Engineer: The target is an EexN family lipoprotein from Enterobacterales: MKKSIYLISAVVLAISITACKEQKSEAWYKDHPTETYNTYSDCLKSGESSDNCEFSYRAAKMFARSDNPEISNKFTELFNKKDEIRKQLTN

The starting binder is a nanobody, numbered sequentially: EVQLVESGGGLVQAGGSLGLSCSASGLTFSTNIMGWYRQAPGKQREFVARITNNGKTNYADTVKGRFTISRDNAKNTVYLQMNSLKPEDTAVYYCSSITEALFIYWGQGTLVTVSS

The two are predicted to dock like this:
């Protein structure tokens, strides 16, 4: 009985924890431009300083220099937003 | 590992003065925006003061003229001089550091109690 209840609760908690708290490597972010964009964009809004935010920031810098203009333009726009936010803080 | 360690909190009478400091390690202090926030019991954390890497300061309207933020990049330390303290200034004061990537790091806080 406890084992069955624990397994059901663990599955629900693990799904929620995995979806919300899974950490990715910097190398993983460098292979996943969409998740990199979304993660760093959320970090800009929250100011979160987690490893995922740091690693997605580093990957975003690489994507801004990409030879693929769809990718590089998207990330350049994101860094323009970052620079505007910083300008407002320092005004 | 980034660490921000506040000190200087304590009990003070209304009208008195108190100096807070925050020592930082594990980050590039000279390029970061440093700041102070506070949280009174049952209230949301609120902005108090900010100092840029170039030394430009900003203050909440409720503390202007009474509080002064400063920084010493050689010591990796930011300061908050609080004068003309009021009971409404009672709060836990948190040091903050904002990186060029706009990540915010927080200290553990130091309690300031202003008695009437």
């Amino acid at each position: 009985m406890k084992k069955s209840i624990y397994l059901i609760s663990a599955v629900v908690l693990a799904i929620s924890i995995t979806a919300c708290k899974e950490q990715k490597s910097e190398a993983w972010y460098k292979d996943h431009p969409t998740e990199t964009y979304n993660t760093y964009s959320d970090c800009l809004k929250s100011g979160e300083s987690s490893d995922n935010c740091e690693f997605s920031y580093r990957a975003a810098k690489m994507f801004a220099r990409s030879d693929n203009p769809e990718i590089s333009n998207k990330f350049t726009e994101l860094f323009n937003k970052k620079d505007e936010i910083r300008k407002q803080l320092t005004n | 590992e980034v660490q921000l360690v506040e000190s200087g909190g304590g009990l003070v009478q209304a009208g008195g003065s108190l100096g807070l400091s925050c020592s930082a390690s594990g980050l590039t202090f000279s390029t970061n925006i440093m700041g102070w926030y506070r949280q009174a019991p049952g209230k949301q954390r609120e902005f108090v003061a900010r100092i840029t890497n170039n030394g430009k300061t900003n203050y909440a309207d409720t503390v202007k003229g009474r509080f002064t933020i400063s920084r010493d990049n050689a010591k990796n330390t930011v300061y908050l001089q609080m004068n003309s303290l009021k009971p409404e200034d009672t709060a836990v004061y948190y040091c903050s550091s904002i990186t060029e990537a706009l990540f915010i790091y927080w200290g553990q806080g130091t309690l300031v109690t202003v008695s009437s």

Analyst: Nothing here is measured; every structure and every change in binding is a model's prediction.

Engineer: The binder's Phe103, in CDR3, rests against target Tyr40, Ser49, Cys53, Glu54 and Tyr57. What is the verdict on F103R: tighter, looser or the same?

Analyst: Far looser, by prediction, with no reliable bound arrangement. Charged, flexible arginine is probably a poor replacement for a ring in this partly aromatic patch. The starting design remains the parent.

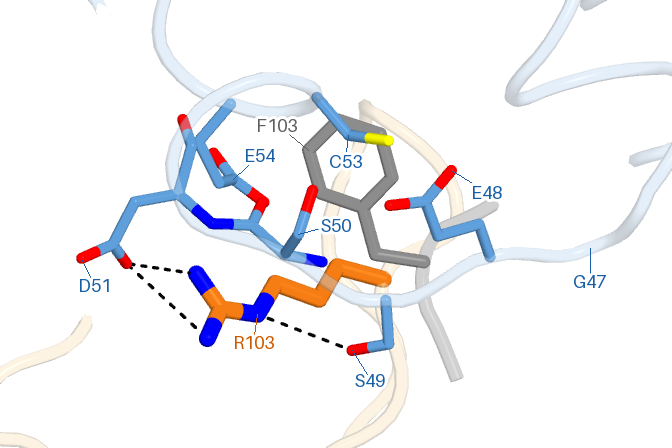
F103R is shown near target Ser49, Cys53 and Glu54, with the old side chain gray, the new orange and target residues blue. These views use one predicted model apiece and draw its polar contacts as dashes; the text goes by what most predictions agree on, which may be fewer bonds.

Engineer: Thr52 in the binder's CDR2 touches target Thr90. What consequence does T52D have?

Analyst: Predicted binding becomes stronger, making this the parent. Asp52 keeps the contact and adds a hydrogen bond to Thr90. A carboxylate is a good acceptor, which may explain the gain.

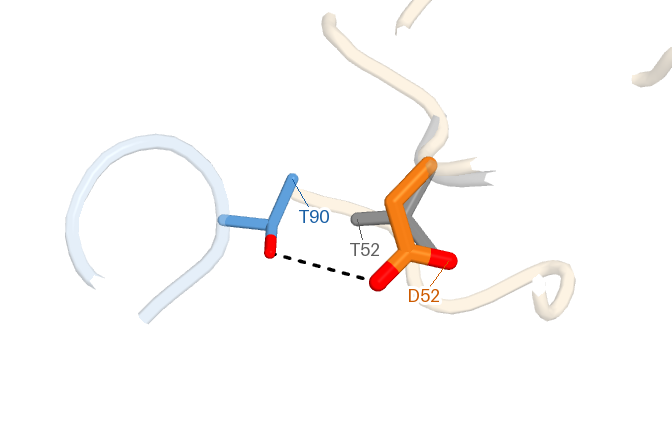
T52D is shown beside target Thr90, with the old binder laid onto the new pose.

Engineer: Binder Asn53 hydrogen-bonds to target Arg86, and Tyr105 in CDR3 lies against target Ser49. Does N53Q+Y105D reduce binding?

Analyst: No, it increases predicted binding, and both substitutions carry forward. The longer Gln53 amide still bonds to Arg86, while Asp105 only grazes Ser49. These contacts don't explain the gain, and neither substitution can be credited alone.

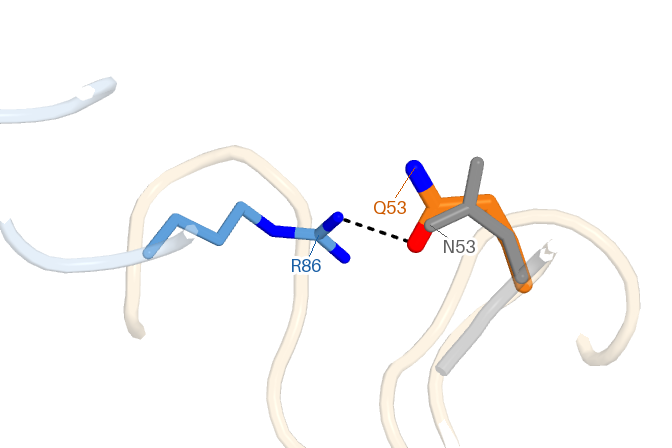
N53Q is shown beside target Arg86.

Engineer: The parent's Asp52 touches and hydrogen-bonds to target Thr90. What affinity change is expected for D52T?

Analyst: A large predicted decrease, so Asp52 stays. Threonine keeps the contact without the bond, and binder Thr31 loses its backbone bond to target Arg86. Aspartate seems to help seat this parent against the target helix.

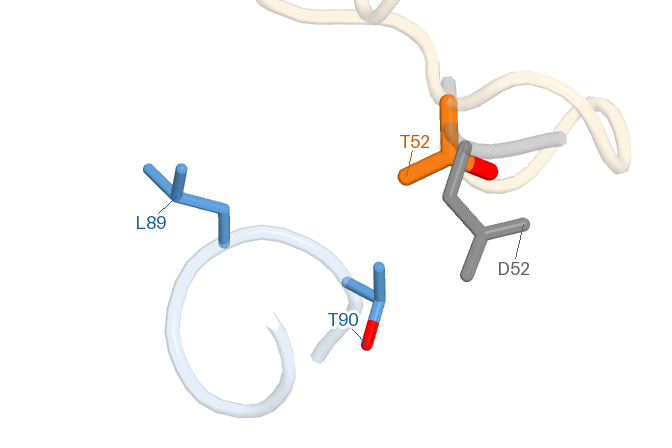
D52T is shown with target Leu89 and Thr90.

Engineer: Binder Asn58 bonds to target Leu89's backbone and touches Thr90. In CDR3, Ala101 meets target Tyr40 and Tyr57, Phe103 fills its patch, and Ile104 pairs backbones with target Gly47. Is N58H+A101Y+F103W+I104H tighter, looser or the same?

Analyst: Much looser in the prediction, and the parent stands. No dependable complex emerges. Larger rings at 101 and 103 might crowd each other, but the substitutions can't be judged separately.

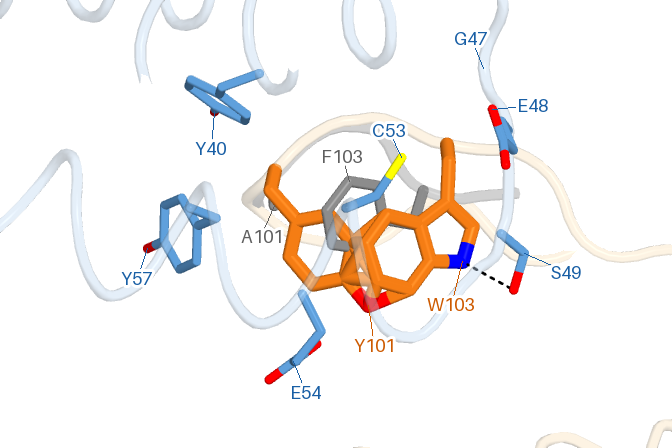
F103W and A101Y are shown near target Tyr40, Cys53 and Tyr57.

Engineer: Asn32 in CDR1 and Asp105 in CDR3 only brush target Arg86 and Ser49, respectively. What does N32Y+D105S do to binding?

Analyst: Modelled binding becomes weaker, so neither is kept. Tyr32 finds no lasting contact, and Ser105 stays marginal. Binder Ile33 shifts from target Leu89 to Thr90, while Thr90 loses its bond to binder Asp52 and its packing with Asn58. That rearrangement may be the cost.

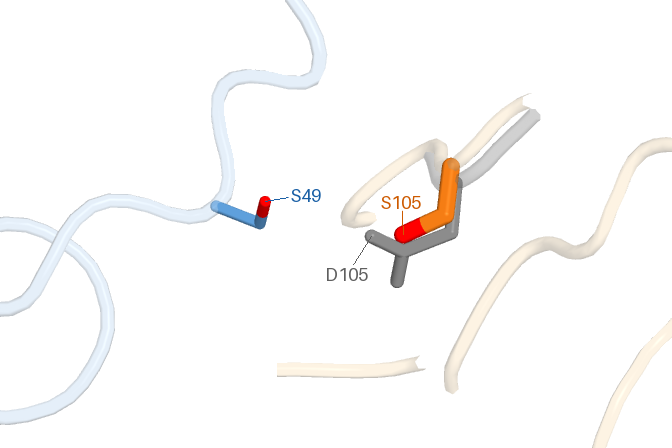
D105S is shown beside target Ser49.

Engineer: Binder Ile33 lies against target Arg86 and Leu89. Binder Glu100 touches Arg86 and bonds through its backbone to target Lys82. Does I33L+E100V reduce binding?

Analyst: Yes, predicted binding falls, and the parent stays. Val100 preserves those contacts, Leu33 adds target Thr90, and binder Asp105 bonds to target Ser49. However, binder Asp52 loses its bond to Thr90, possibly outweighing the additions.

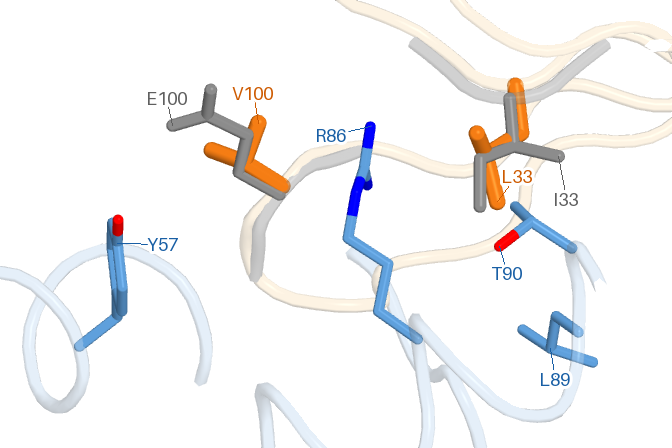
I33L+E100V is shown with target Tyr57, Arg86, Leu89 and Thr90.

Engineer: Binder Arg50 and Ile98 touch target Leu89; Arg50 also bonds to its backbone, and Ile98's backbone to target Arg86. Binder Lys56 touches target Thr90, and Ala101 meets target Tyr40 and Tyr57. What affinity change is expected for R50Q+K56R+I98F+A101G?

Analyst: A steep computed decrease, so nothing carries forward. The binder has no trustworthy placement. Glycine could loosen CDR3, or phenylalanine crowd it, but the cause is unresolved.

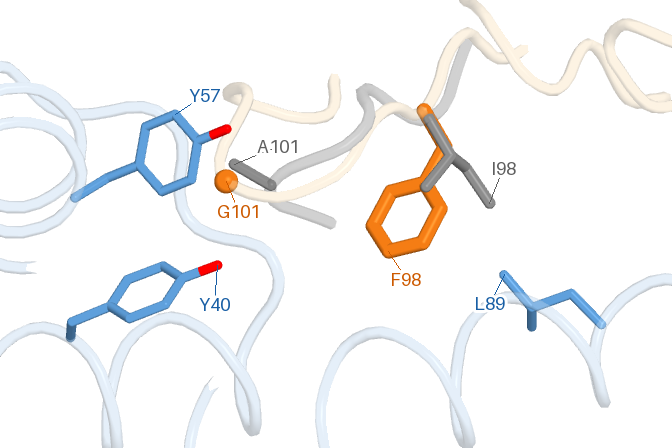
I98F and A101G are shown near target Tyr40, Tyr57 and Leu89, with the variant laid onto the parent's pose.

Engineer: Asn58 in CDR2 bonds to target Leu89's backbone and rests on Thr90. What is the verdict on N58G?

Analyst: Looser, as modelled, so Asn58 stays. Glycine scarcely reaches Thr90 and has no side-chain amide to bond with Leu89, which likely accounts for the loss.

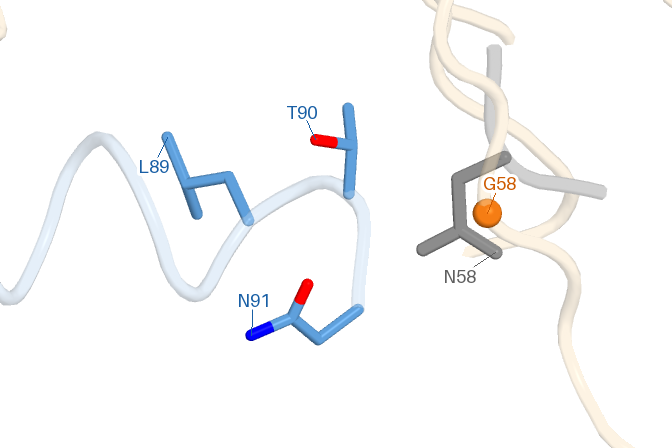
N58G is shown with target Leu89, Thr90 and Asn91.

Engineer: Leu102 in CDR3 nestles among target Leu44, Lys82, Ile85 and Arg86. What consequence does L102M have?

Analyst: Binding is predicted to strengthen, giving a new parent. Met102 trades Ile85 for target Leu89, which binder Ile98 stops touching. An unbranched, flexible hydrophobic chain may fit better between these helices.

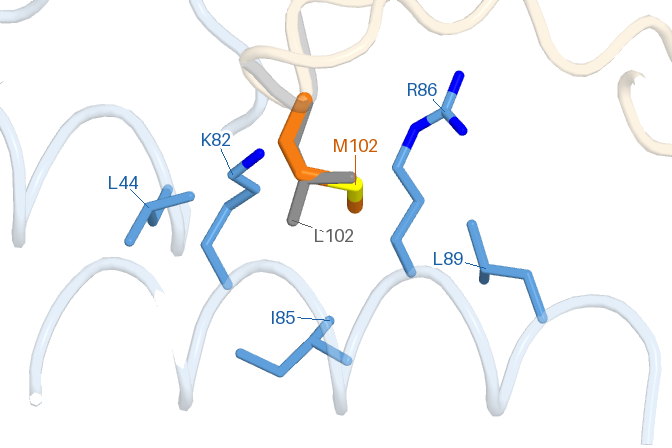
L102M is shown among target Leu44, Lys82, Ile85, Arg86 and Leu89.

Engineer: Binder Phe103 occupies the patch by target Tyr40 and Tyr57, while Ile104 touches and pairs backbones with target Gly47. Does F103I+I104H reduce binding?

Analyst: Yes, sharply in the prediction, and the parent is retained. No credible bound structure results. Losing the ring is a plausible cause, given F103R, though this pair doesn't isolate it.

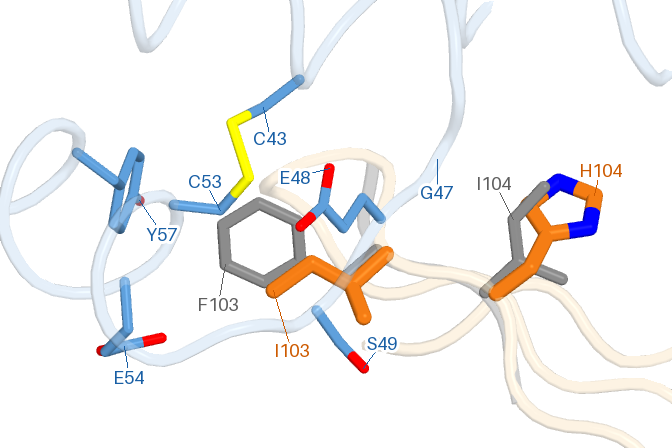
F103I+I104H is shown near target Gly47, Cys53 and Tyr57, with the variant laid onto the parent's pose.

Engineer: In the binder, Asp52 bonds to target Thr90, Asn54 has no stable partner, and Met102 and Phe103 fill their neighboring patches. What affinity change is expected for D52T+N54G+M102L+F103L?

Analyst: A large predicted decrease, so all are dropped. Thr52 lacks the bond, Gly54 stays unengaged, and Leu102 resumes its earlier contacts. Leu103 reaches target Glu48, Ser49 and Cys53 but neither tyrosine. Binder Thr31, Ile33 and Lys56 also lose contacts. Undoing earlier gains probably compounds the missing aromatic packing.

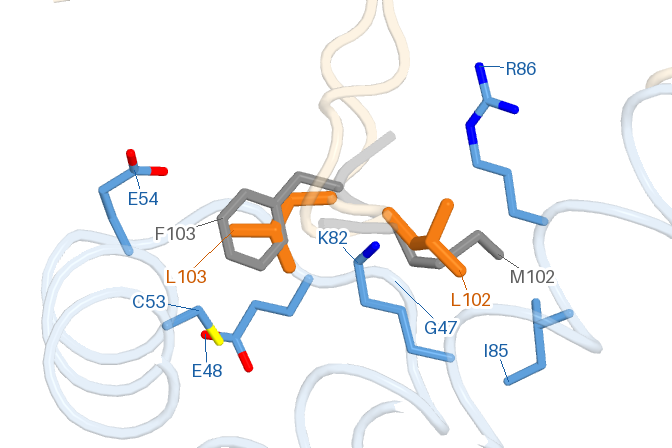
F103L and M102L are shown near target Cys53, Lys82, Ile85 and Arg86.

Engineer: The parent's Phe103 reaches both target tyrosines, while its Asp105 skims target Ser49. What does F103I+D105Y do?

Analyst: Computed binding becomes weaker, leaving the parent in place. Tyr105 touches Ser49 and bonds to target Glu54, but Ile103 misses Tyr40 and Tyr57. Binder Asp52 and Gln53 lose their hydrogen bonds, although Lys56 gains one. Isoleucine apparently cannot span the patch as a flat ring does.

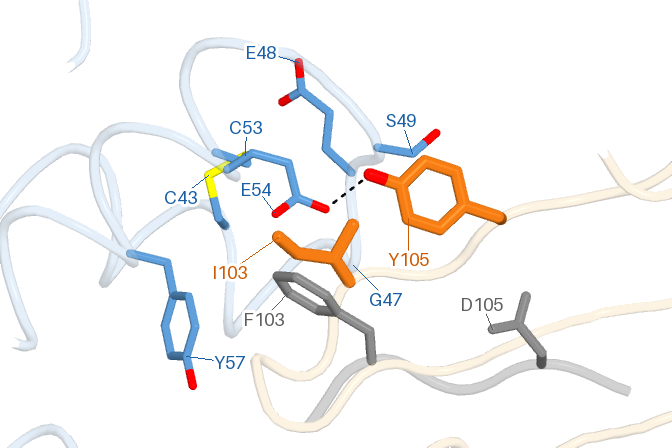
F103I+D105Y is shown near target Ser49, Cys53, Glu54 and Tyr57.

Engineer: Binder Asp52 bonds to target Thr90, and Ala101, Met102 and Phe103 cover the surface around target Tyr40, Leu44 and Tyr57. Is D52T+A101S+M102L+F103M tighter, looser or the same?

Analyst: Far looser by prediction, so the parent holds. Placement is too uncertain to read contacts. Removing the ring while reversing earlier gains may again be responsible, and serine's share is unknown.

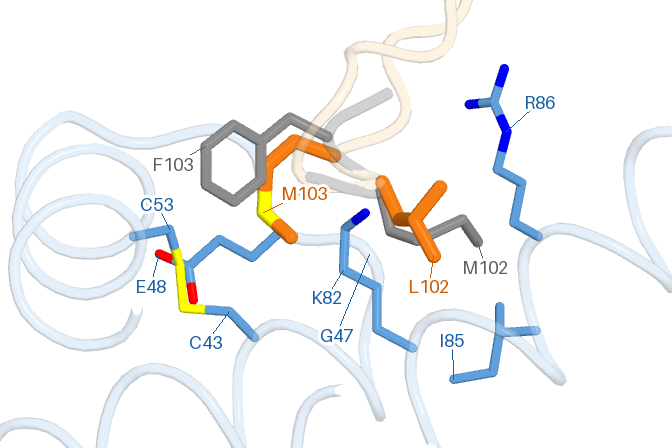
F103M and M102L are shown near target Cys43, Cys53, Ile85 and Arg86.

Engineer: Binder Arg50 touches target Leu89 and Thr90 and bonds to Leu89's backbone. Binder Gln53 bonds to target Arg86, Ile104 pairs with target Gly47, and Asp105 grazes target Ser49. Does R50V+Q53N+I104H+D105Y reduce binding?

Analyst: No, predicted binding increases, and this becomes the parent. Asn53 and His104 keep the Arg86 and Gly47 bonds. His104 adds a backbone bond to Ser49, where Tyr105 now rests. Val50 and framework Phe47 lie against Leu89, while binder Ile33 and Asn58 gain contacts with target Thr90 and Asn91, respectively.

Binder Thr31 loses its Arg86 bond and Asp52 leaves Thr90, so those interactions are dispensable here. Hydrophobic cover around Leu89 may compensate, but no single substitution earns the credit.

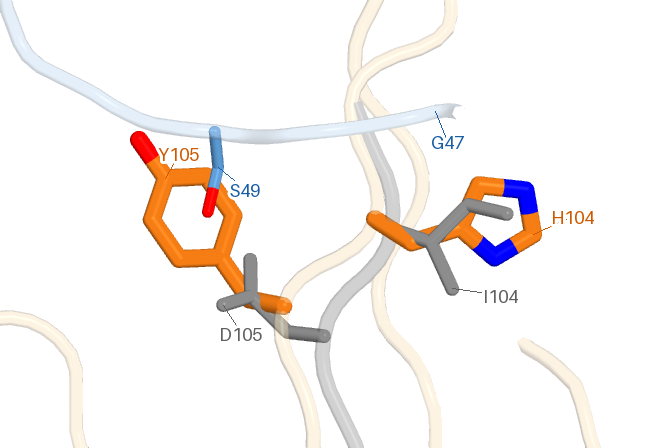
I104H and D105Y are shown with target Gly47 and Ser49.

Engineer: Binder His104 bonds through its backbone to target Gly47 and Ser49. What affinity change is expected for H104Q?

Analyst: A predicted decrease, so histidine stays. Gln104 keeps only the Gly47 bond. Binder Phe47 and Val50 leave target Leu89, and Ile33 leaves target Thr90, although binder Thr31 and Asp52 regain their bonds. Histidine may act indirectly, by influencing how the binder sits.

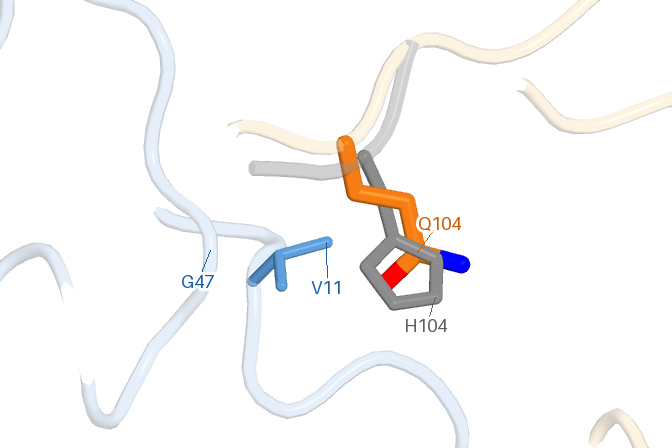
H104Q is shown with target Val11 and Gly47, with the old binder laid onto the new pose.

Engineer: Binder Lys56 hardly reaches target Thr90 and Asn91. Binder Ala101 touches target Tyr57 and bonds through its backbone to Tyr40. What is the verdict on K56V+A101F?

Analyst: Much looser, as predicted, and neither is kept. Val56 has no persistent contact, while Phe101 keeps alanine's partners. Despite some new contacts elsewhere, binder Ile33, Phe47 and Asn53 lose their holds on target Thr90, Leu89 and Arg86, respectively. The bulkier ring may displace the binder, though Val56 could contribute.

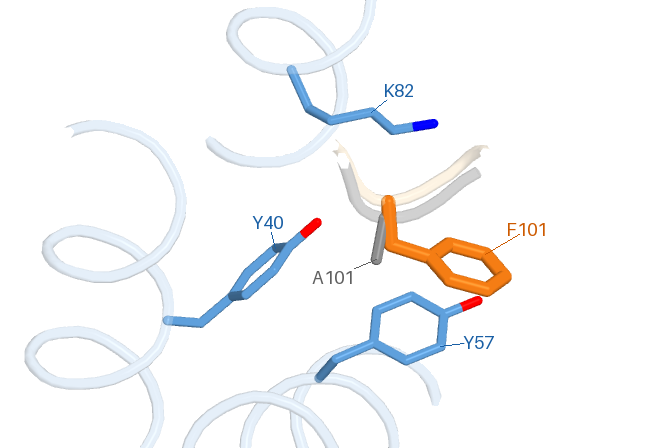
A101F is shown with target Tyr40, Tyr57 and Lys82.

Engineer: Which design is best overall?

Analyst: The current parent, which differs from the start by R50V+T52D+L102M+I104H. It is predicted to bind far better, with a confidently modelled interface: EVQLVESGGGLVQAGGSLGLSCSASGLTFSTNIMGWYRQAPGKQREFVAVIDNNGKTNYADTVKGRFTISRDNAKNTVYLQMNSLKPEDTAVYYCSSITEAMFHYWGQGTLVTVSS

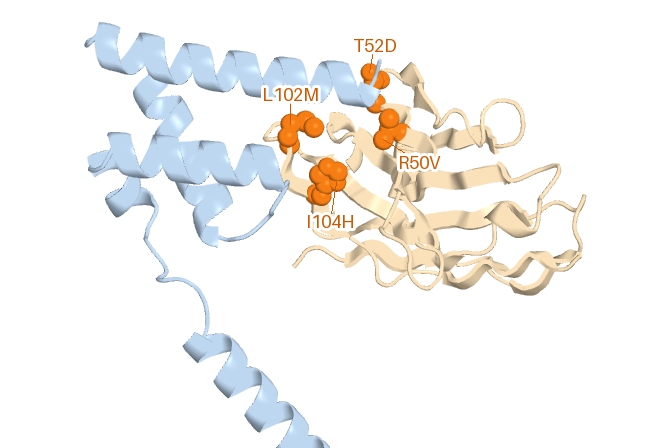
The final complex shows the target pale blue and the binder pale orange, with side chains that differ from the start as orange spheres.

Engineer: What does this target want from a binder?

Analyst: The predictions favor a CDR3 with phenylalanine at 103 against target Tyr40 and Tyr57, and flexible, hydrophobic methionine at 102 against target Leu44, Ile85 and Arg86. Binder positions 100, 101 and 104 supply backbone hydrogen bonds, with histidine preferred over glutamine at 104.

Along the target's last helix, they favor hydrophobic binder residues at 33, 47 and 50 around Leu89, and hydrogen-bonding amides at 53 and 58. Binder Asp52 helps earlier parents, but its role in the final design is unclear.

They argue against replacing Phe103 or removing Asn58's side chain. Small Ala101 also looks safest, although it only ever changes alongside other residues. An added hydrogen bond is no guarantee of better predicted binding when packing is lost elsewhere.